Shaping a nanobody against a Psychrobacillus nuclease-related protein

The target is a nuclease-related domain-containing protein from Psychrobacillus psychrotolerans, and the sequence used here may be a single domain of it. The site spans loops, strands and helices, mixing charged side chains with prolines, leucines and tyrosines.

Target sequence: MDTLILTKKYIALLEIKNIRGKIAFQKNPDQLIREFDGEVTPFKCPEQQITRQTKKLQVLLKELKIDLPIKKLIVLAYSKTHVVLPPKYTTIVMGCDISIYMDDYNQLPDVLSTTKFNQLSRQLAAKSFEYIPPSIAQTYPVKLADVKTGLICPICKRKVSGQLKCPTCKVGKLLLQQQAVEDWFYLMKGSITNRECVYFLELKDKHAGNYLLNKLPLQPVNNHKLRHYVMSHDR

Starting nanobody: EVQLVESGGGVVQPGGSLRLSCVASRIDISNNAMAWYRQTPGNQRDWLATIYGSGTLKYADSVKGRFTVSRDNAKNTVYLQMNSLRPEDTALYYCRDLNNDYWGQGTLVTVSS

Folding the sequences together gives this model.
Amino acid sequence: MDTLILTKKYIALLEIKNIRGKIAFQKNPDQLIREFDGEVTPFKCPEQQITRQTKKLQVLLKELKIDLPIKKLIVLAYSKTHVVLPPKYTTIVMGCDISIYMDDYNQLPDVLSTTKFNQLSRQLAAKSFEYIPPSIAQTYPVKLADVKTGLICPICKRKVSGQLKCPTCKVGKLLLQQQAVEDWFYLMKGSITNRECVYFLELKDKHAGNYLLNKLPLQPVNNHKLRHYVMSHDR
Amino acid sequence: EVQLVESGGGVVQPGGSLRLSCVASRIDISNNAMAWYRQTPGNQRDWLATIYGSGTLKYADSVKGRFTVSRDNAKNTVYLQMNSLRPEDTALYYCRDLNNDYWGQGTLVTVSS
Repeated sequence: MDTLILTKKYIALLEIKNIRGKIAFQKNPDQLIREFDGEVTPFKCPEQQITRQTKKLQVLLKELKIDLPIKKLIVLAYSKTHVVLPPKYTTIVMGCDISIYMDDYNQLPDVLSTTKFNQLSRQLAAKSFEYIPPSIAQTYPVKLADVKTGLICPICKRKVSGQLKCPTCKVGKLLLQQQAVEDWFYLMKGSITNRECVYFLELKDKHAGNYLLNKLPLQPVNNHKLRHYVMSHDR
Repeated sequence: EVQLVESGGGVVQPGGSLRLSCVASRIDISNNAMAWYRQTPGNQRDWLATIYGSGTLKYADSVKGRFTVSRDNAKNTVYLQMNSLRPEDTALYYCRDLNNDYWGQGTLVTVSS
């Protein structure tokens, strides 16, 4: 499955593998070899897969006259996977470390205007590329300790946690809280639990979290794990 | 094996000029975004300039007007012309292929009296 992060500065193309054990990227033939519980299993080479996907994307960008660099990443979704032999030509990362590896790309200037960014996003969706919001953590484990918490005013960008509203821009507390929950969905993942909400928004306790989550336009969901909330309209 | 090899670093007096080269082998960089970075000891690498496949040029504010990036596709080479050099430009300079995330080994520039 092709996963892509689109920014005004670059595209990151991700080949995601949820695989346990010891893995090796072998050549001749190109295979991913996994050793787990004494069993050795070959898989299709992720480096070949992402290379083919990159070539398709390069053709599309050329047709659209869009000048964005494409960063290829092989992403391990399982944090305990042991890489014995890494791929030769492609960066391989743990899902929680994607933001660290993308930091130097974030130094790059914008290449796309907002208008062109929106147009490309629509064209990628129309061409059946799977588009993921700018959040690089939506499908991977991300360490909460690596994420800045609190309420950030969307106008002045100052942290305003513990205040009724932004003192400069007068943005109200509920709007600040709604923006922070939206930031969670873009930054972390497409669902949020009460515990995550309390931590990320720096709320006082689980009762404050529950009150807020039930007040926002979110859909509560129960599954095999914990009760969580998702946005109430699909995109 | 794919390689990016920088050259042209050296010692120069303040106000002087140097031209760095980055030659790519076993990869065609003519349509790739190619960038220059520099690193001083104890610091992360700083982006300086990018030349995109279309020929579009982007520069960091710290070097705008003094540094010029260019490309010669026939030689599969990217250049960084550095003018009006200052002691704070002393660093290890890297070439990078942004499309494939390849780095060169770096070339040292020292600006001192």

All structures here are computer models, and every effect on binding is predicted from them rather than measured. Residues are numbered sequentially along each chain, not by an antibody scheme. Each trial mutates the parent, meaning the best design so far, and is compared with it.

1. Q: What does Thr56→Asn/Lys58→Phe, in the binder's CDR2 loop, do? A: The pair is predicted to strengthen binding. Thr56 only grazes target Asp67, whereas Asn56 hydrogen-bonds to it. Lys58 rests on target Pro109, and Phe58 covers both that proline and Val111, a nonpolar patch that plausibly suits a ring better than a charged chain. In the binder's framework, Tyr37 gains a hydrogen bond to the backbone of target Asp104. Neither mutation is tested alone, and both pass into the new parent.

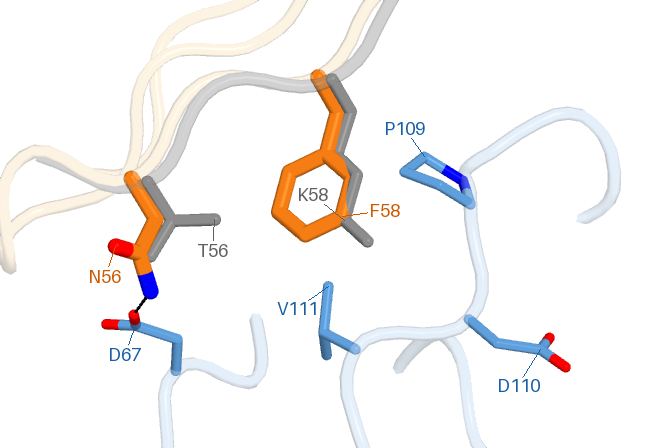
Thr56→Asn/Lys58→Phe, with old side chains in gray, new ones in orange, and target Asp67, Pro109 and Val111 in blue. Each close-up shows one of several predicted models, with close polar atoms joined by dashes; some don't hold up in repeat predictions, and the text doesn't count them.

2. Q: How does Tyr52→Phe in CDR2 fare? A: Predicted binding is about the same, and the parent stays. The tyrosine lies against target Asp67, Pro69 and Val111. Phenylalanine keeps these contacts and adds Leu68, although binder Tyr37 loses its hydrogen bond. The ring seems to matter more than its hydroxyl.

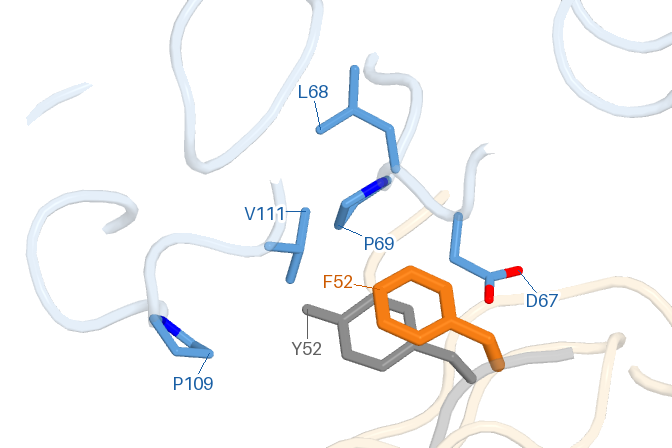
Tyr52→Phe beside target Asp67, Leu68, Pro69 and Val111.

3. Q: What follows from Arg96→Lys/Leu98→Tyr in CDR3? A: Binding is predicted to be essentially unchanged, so neither mutation is kept. Lys96 preserves the salt bridge to target Asp104 and the contact with Tyr105, without arginine's close approach to the positive target Lys71. Like leucine, Tyr98 sits against target Pro69, Tyr105 and Leu108, and it adds a hydrogen bond to the Asp104 backbone. However, binder Asp101 now nears the like-charged target Asp104, so gains and costs may cancel.

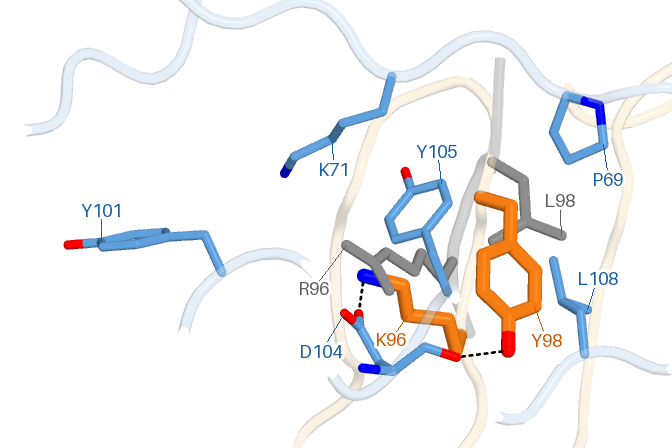
Arg96→Lys/Leu98→Tyr among target Pro69, Lys71, Asp104, Tyr105 and Leu108.

4. Q: What about Ser54→Gly/Leu98→Met, in CDR2 and CDR3? A: This is predicted to weaken binding greatly. Gly54 bonds to target Asp67 through its backbone, replacing the serine's hydrogen bond. Met98 still touches target Tyr105 and Leu108 but no longer Pro69, and the framework loses hydrogen bonds to target Asp104 and Gln107. A poorer fit of unbranched methionine or a looser CDR2 could be responsible.

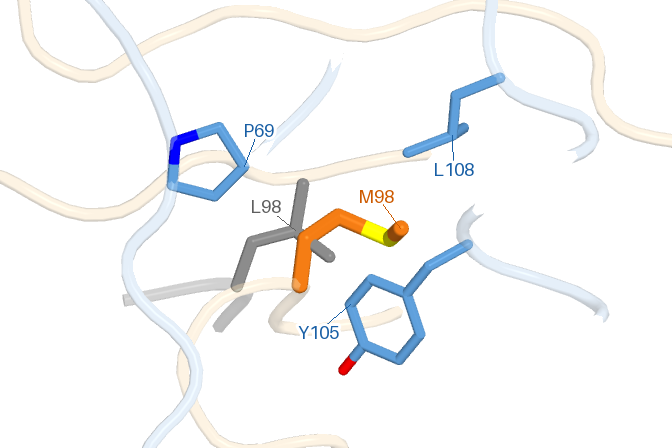
Leu98→Met with target Pro69, Tyr105 and Leu108.

5. Q: What happens with Leu98→Lys/Asp101→His, both in CDR3? A: A large weakening of binding is predicted, and the nanobody cannot be placed reliably on the target. In the parent, Leu98 occupies a nonpolar patch, while Asp101 forms a salt bridge with target Lys71 and a hydrogen bond with target Thr91. Putting a charge on that patch or removing the lysine's partner could each be costly.

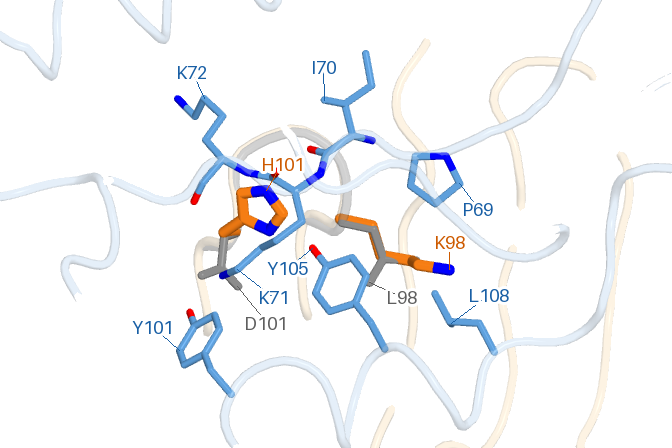
Leu98→Lys/Asp101→His laid onto the parent's pose, near target Pro69, Lys71, Tyr105 and Leu108.

6. Q: And Leu98→Tyr/Asp101→Glu at the same positions? A: These are predicted to weaken binding sharply, leaving no trustworthy bound model. Glutamate keeps the charge, but its extra length may spoil the reach to target Lys71 and Thr91. Because Tyr98 is tolerated in trial 3, suspicion falls on Glu101, though that trial also changes binder position 96.

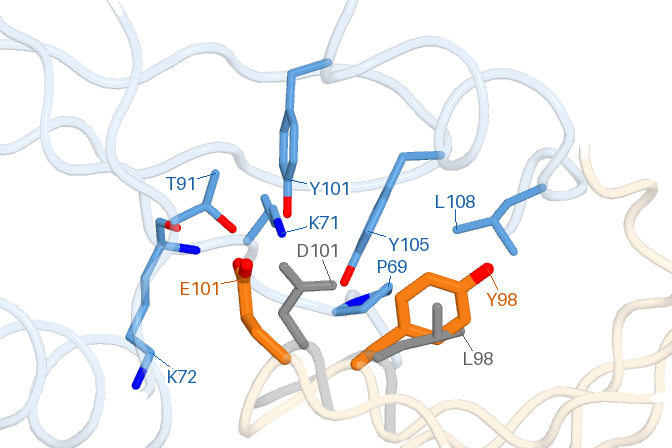
Leu98→Tyr/Asp101→Glu laid onto the parent's pose, near target Pro69, Lys71, Thr91 and Tyr105.

7. Q: What is the effect of Asn99→Ile in CDR3? A: It is predicted to weaken binding greatly, and the docking becomes uncertain. Asn99 only brushes target Gln58, Pro69 and Ile70, so its contacts do not explain the loss. Perhaps a branched, nonpolar side chain disturbs the shape of the loop.

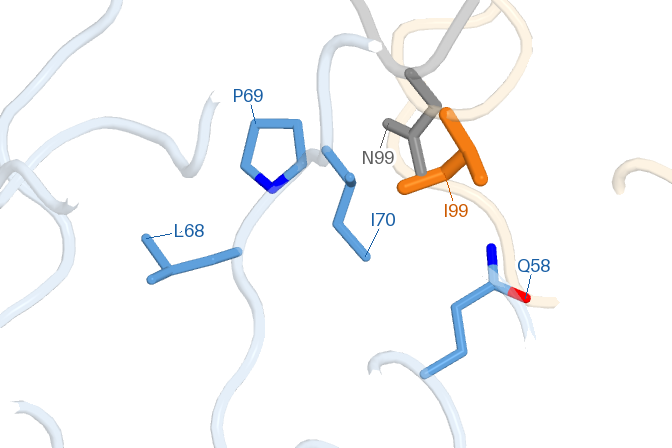
Asn99→Ile beside target Gln58, Leu68, Pro69 and Ile70.

8. Q: How does the design respond to Leu98→Gly in CDR3? A: Predicted binding weakens severely, with no dependable arrangement of the complex. Glycine removes the side chain that meets target Pro69, Tyr105 and Leu108, and it makes the backbone more flexible. As a lone mutation, it supports the reading that Leu98 is a hydrophobic anchor.

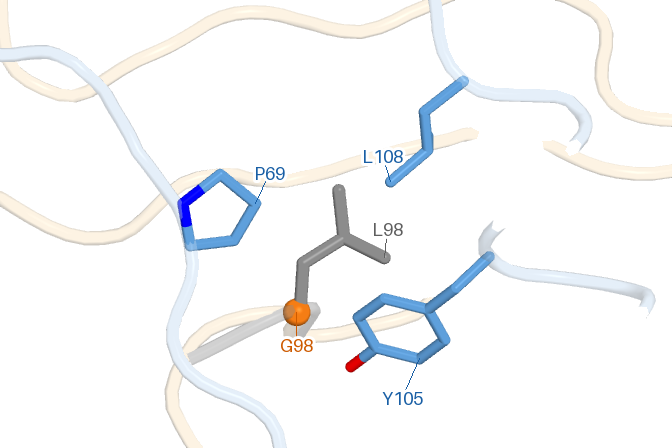
Leu98→Gly laid onto the parent's pose, with target Pro69, Tyr105 and Leu108.

9. Q: What does Tyr52→Trp do in CDR2? A: It is predicted to weaken binding by a wide margin, and no convincing placement emerges. Tyrosine and phenylalanine both fit against target Asp67, Pro69 and Val111, so tryptophan's double ring is probably too bulky for that space.

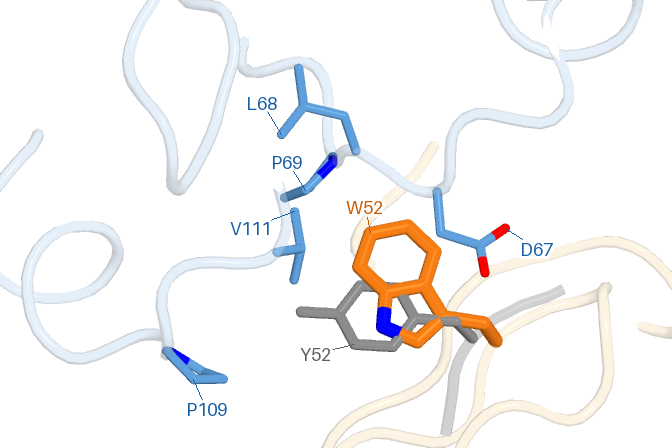
Tyr52→Trp near target Asp67, Pro69, Pro109 and Val111.

10. Q: What comes of Gly53→Lys/Asp101→Tyr, in CDR2 and CDR3? A: Binding is predicted to weaken greatly, and the modelled complex is too uncertain to read. Gly53 lies at the edge of target Asp67, where lysine offers an opposite charge but may lack room. Binder Tyr101 cannot form the salt bridge to target Lys71. Either mutation could account for the result.

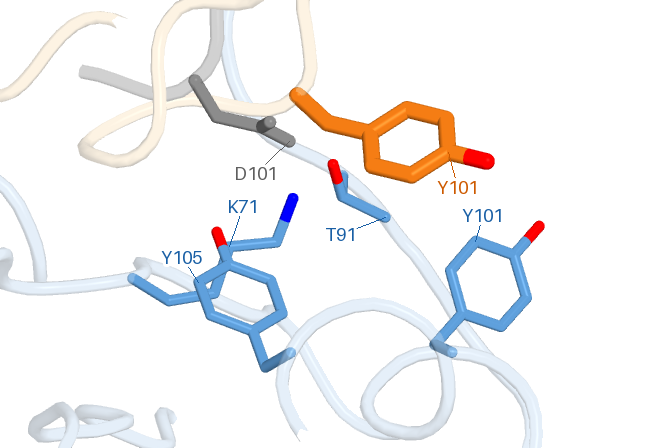
Asp101→Tyr with target Lys71, Thr91 and Tyr105.

11. Q: How does Asn56→Thr/Arg96→His, in CDR2 and CDR3, compare? A: It is predicted to strengthen binding and becomes the parent. Restoring Thr56 gives up a hydrogen bond to target Asp67, and binder Ser54 loses its own, though the Gly53 backbone gains one. His96 hydrogen-bonds to target Tyr105 and packs against it, and arginine's charge no longer sits beside target Lys71. Framework Arg45 takes over the salt bridge to target Asp104. Relieved repulsion and the new bond may together explain the gain, but histidine is not tested alone.

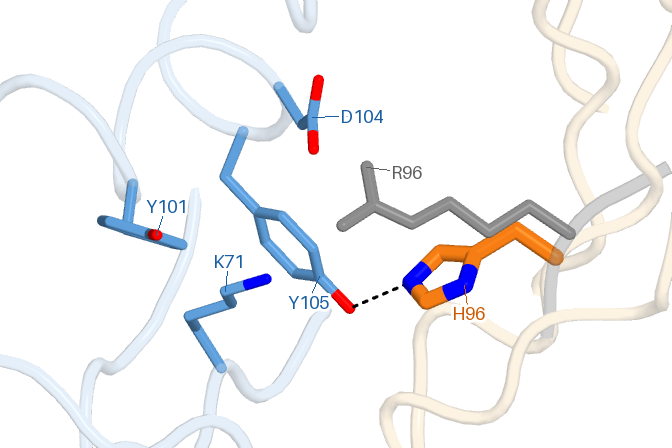
Arg96→His among target Lys71, Asp104 and Tyr105.

12. Q: What about Asp97→Ala/Asn99→Leu in CDR3? A: The pair is predicted to weaken binding drastically, with no reliable docking. Asp97 makes only glancing contact with target Tyr105, but in this parent Asn99 hydrogen-bonds to target Gln58 through its backbone and to the Leu68 backbone through its side chain. Leucine cannot make the latter bond. With trial 7, this suggests that position 99 resists nonpolar replacements, although Ala97 may contribute.

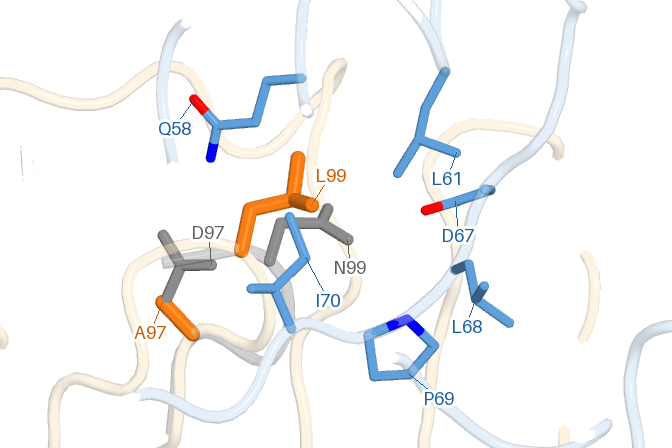
Asp97→Ala/Asn99→Leu laid onto the parent's pose, near target Gln58, Asp67, Leu68 and Ile70.

13. Q: What results from Ser54→Leu/Phe58→Ile in CDR2? A: Predicted binding weakens. Leu54 reaches target Lys65 and Asp67, where serine makes little contact, and Ile58 still rests on target Pro109. Yet the nanobody shifts, and its His96, Leu98 and Asn99 lose hydrogen bonds to target Tyr105, Ile70 and Leu68, respectively. The added CDR2 contact appears to come at CDR3's expense.

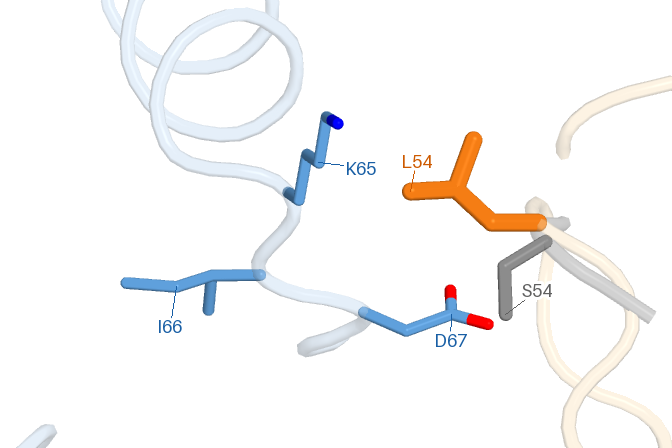
Ser54→Leu with the parent laid onto the new pose, beside target Lys65, Ile66 and Asp67.

14. Q: What does Asn100→Tyr in CDR3 do? A: This mutation is predicted to strengthen binding and is carried forward. Asparagine hydrogen-bonds to target Gln58. Tyrosine instead lies along the target helix bearing Thr54, Lys55 and Gln58, while its backbone keeps the bond to target Lys72. Binder Asn99 also settles against target Gln58, and binder Val2 against target Tyr89. The ring's broad packing probably outweighs the lost polar bond.

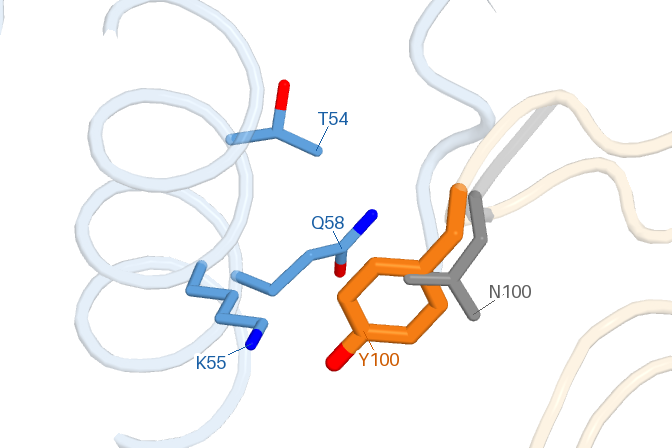
Asn100→Tyr with target Thr54, Lys55 and Gln58.

15. Q: How does Ala33→His/Asp97→Tyr, in CDR1 and CDR3, fare? A: It is predicted to weaken binding, so the parent stays. His33 presses on target Asp67 and Pro69, where alanine hardly reaches, while Tyr97 finds no steady partner. Despite some new contacts elsewhere, binder Val2 loses its hold on target Tyr89, and binder Gly53 its bond to target Asp67. The added bulk at either position may unsettle the fit.

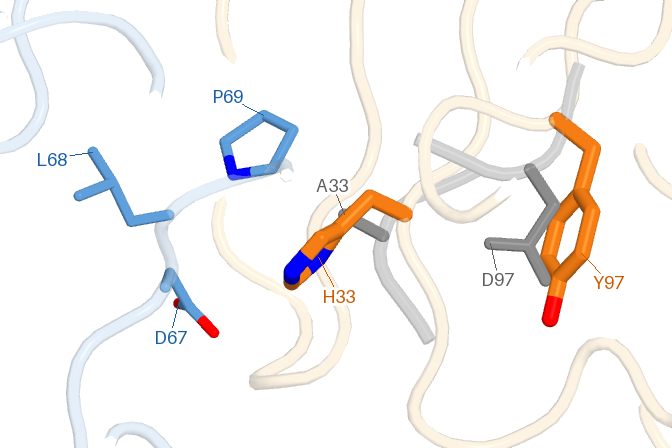
Ala33→His/Asp97→Tyr with target Asp67, Leu68 and Pro69.

The best design comes from trial 14. It carries Lys58→Phe/Arg96→His/Asn100→Tyr and is predicted to bind far more strongly than the starting nanobody.

Final sequence: EVQLVESGGGVVQPGGSLRLSCVASRIDISNNAMAWYRQTPGNQRDWLATIYGSGTLFYADSVKGRFTVSRDNAKNTVYLQMNSLRPEDTALYYCHDLNYDYWGQGTLVTVSS

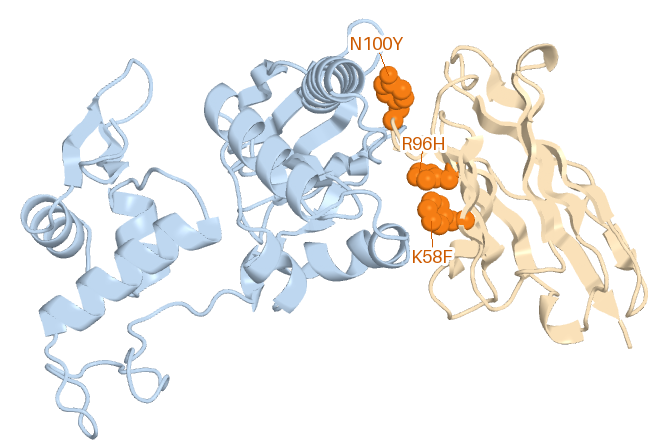
The final complex, with the target in pale blue, the binder in pale orange, and the side chains of Lys58→Phe/Arg96→His/Asn100→Tyr as orange spheres.

The predictions favor an interface centered on CDR3. Binder Leu98 covers target Pro69, Tyr105 and Leu108, and His96 offers a hydrogen-bonding ring to target Tyr105. Position 99 is best left as asparagine, position 100 benefits from a tyrosine against the target helix, and Asp101 supplies a short acid for target Lys71, though it is only ever mutated alongside another residue.

In CDR2, they favor single aromatic rings at 52 and 58, over target Pro69, Val111 and Pro109, with small residues at 53 and 54 near target Asp67. Framework Tyr37, Arg45 and Trp47, never mutated here, hold the target stretch from Asp104 to Pro109.

They disfavor tryptophan at binder position 52, removal of the side chain at 98, and branched nonpolar residues at 99. Pairs that replace Asp101 also fare poorly, as do pairs that add bulk near target Asp67 while costing hydrogen bonds elsewhere.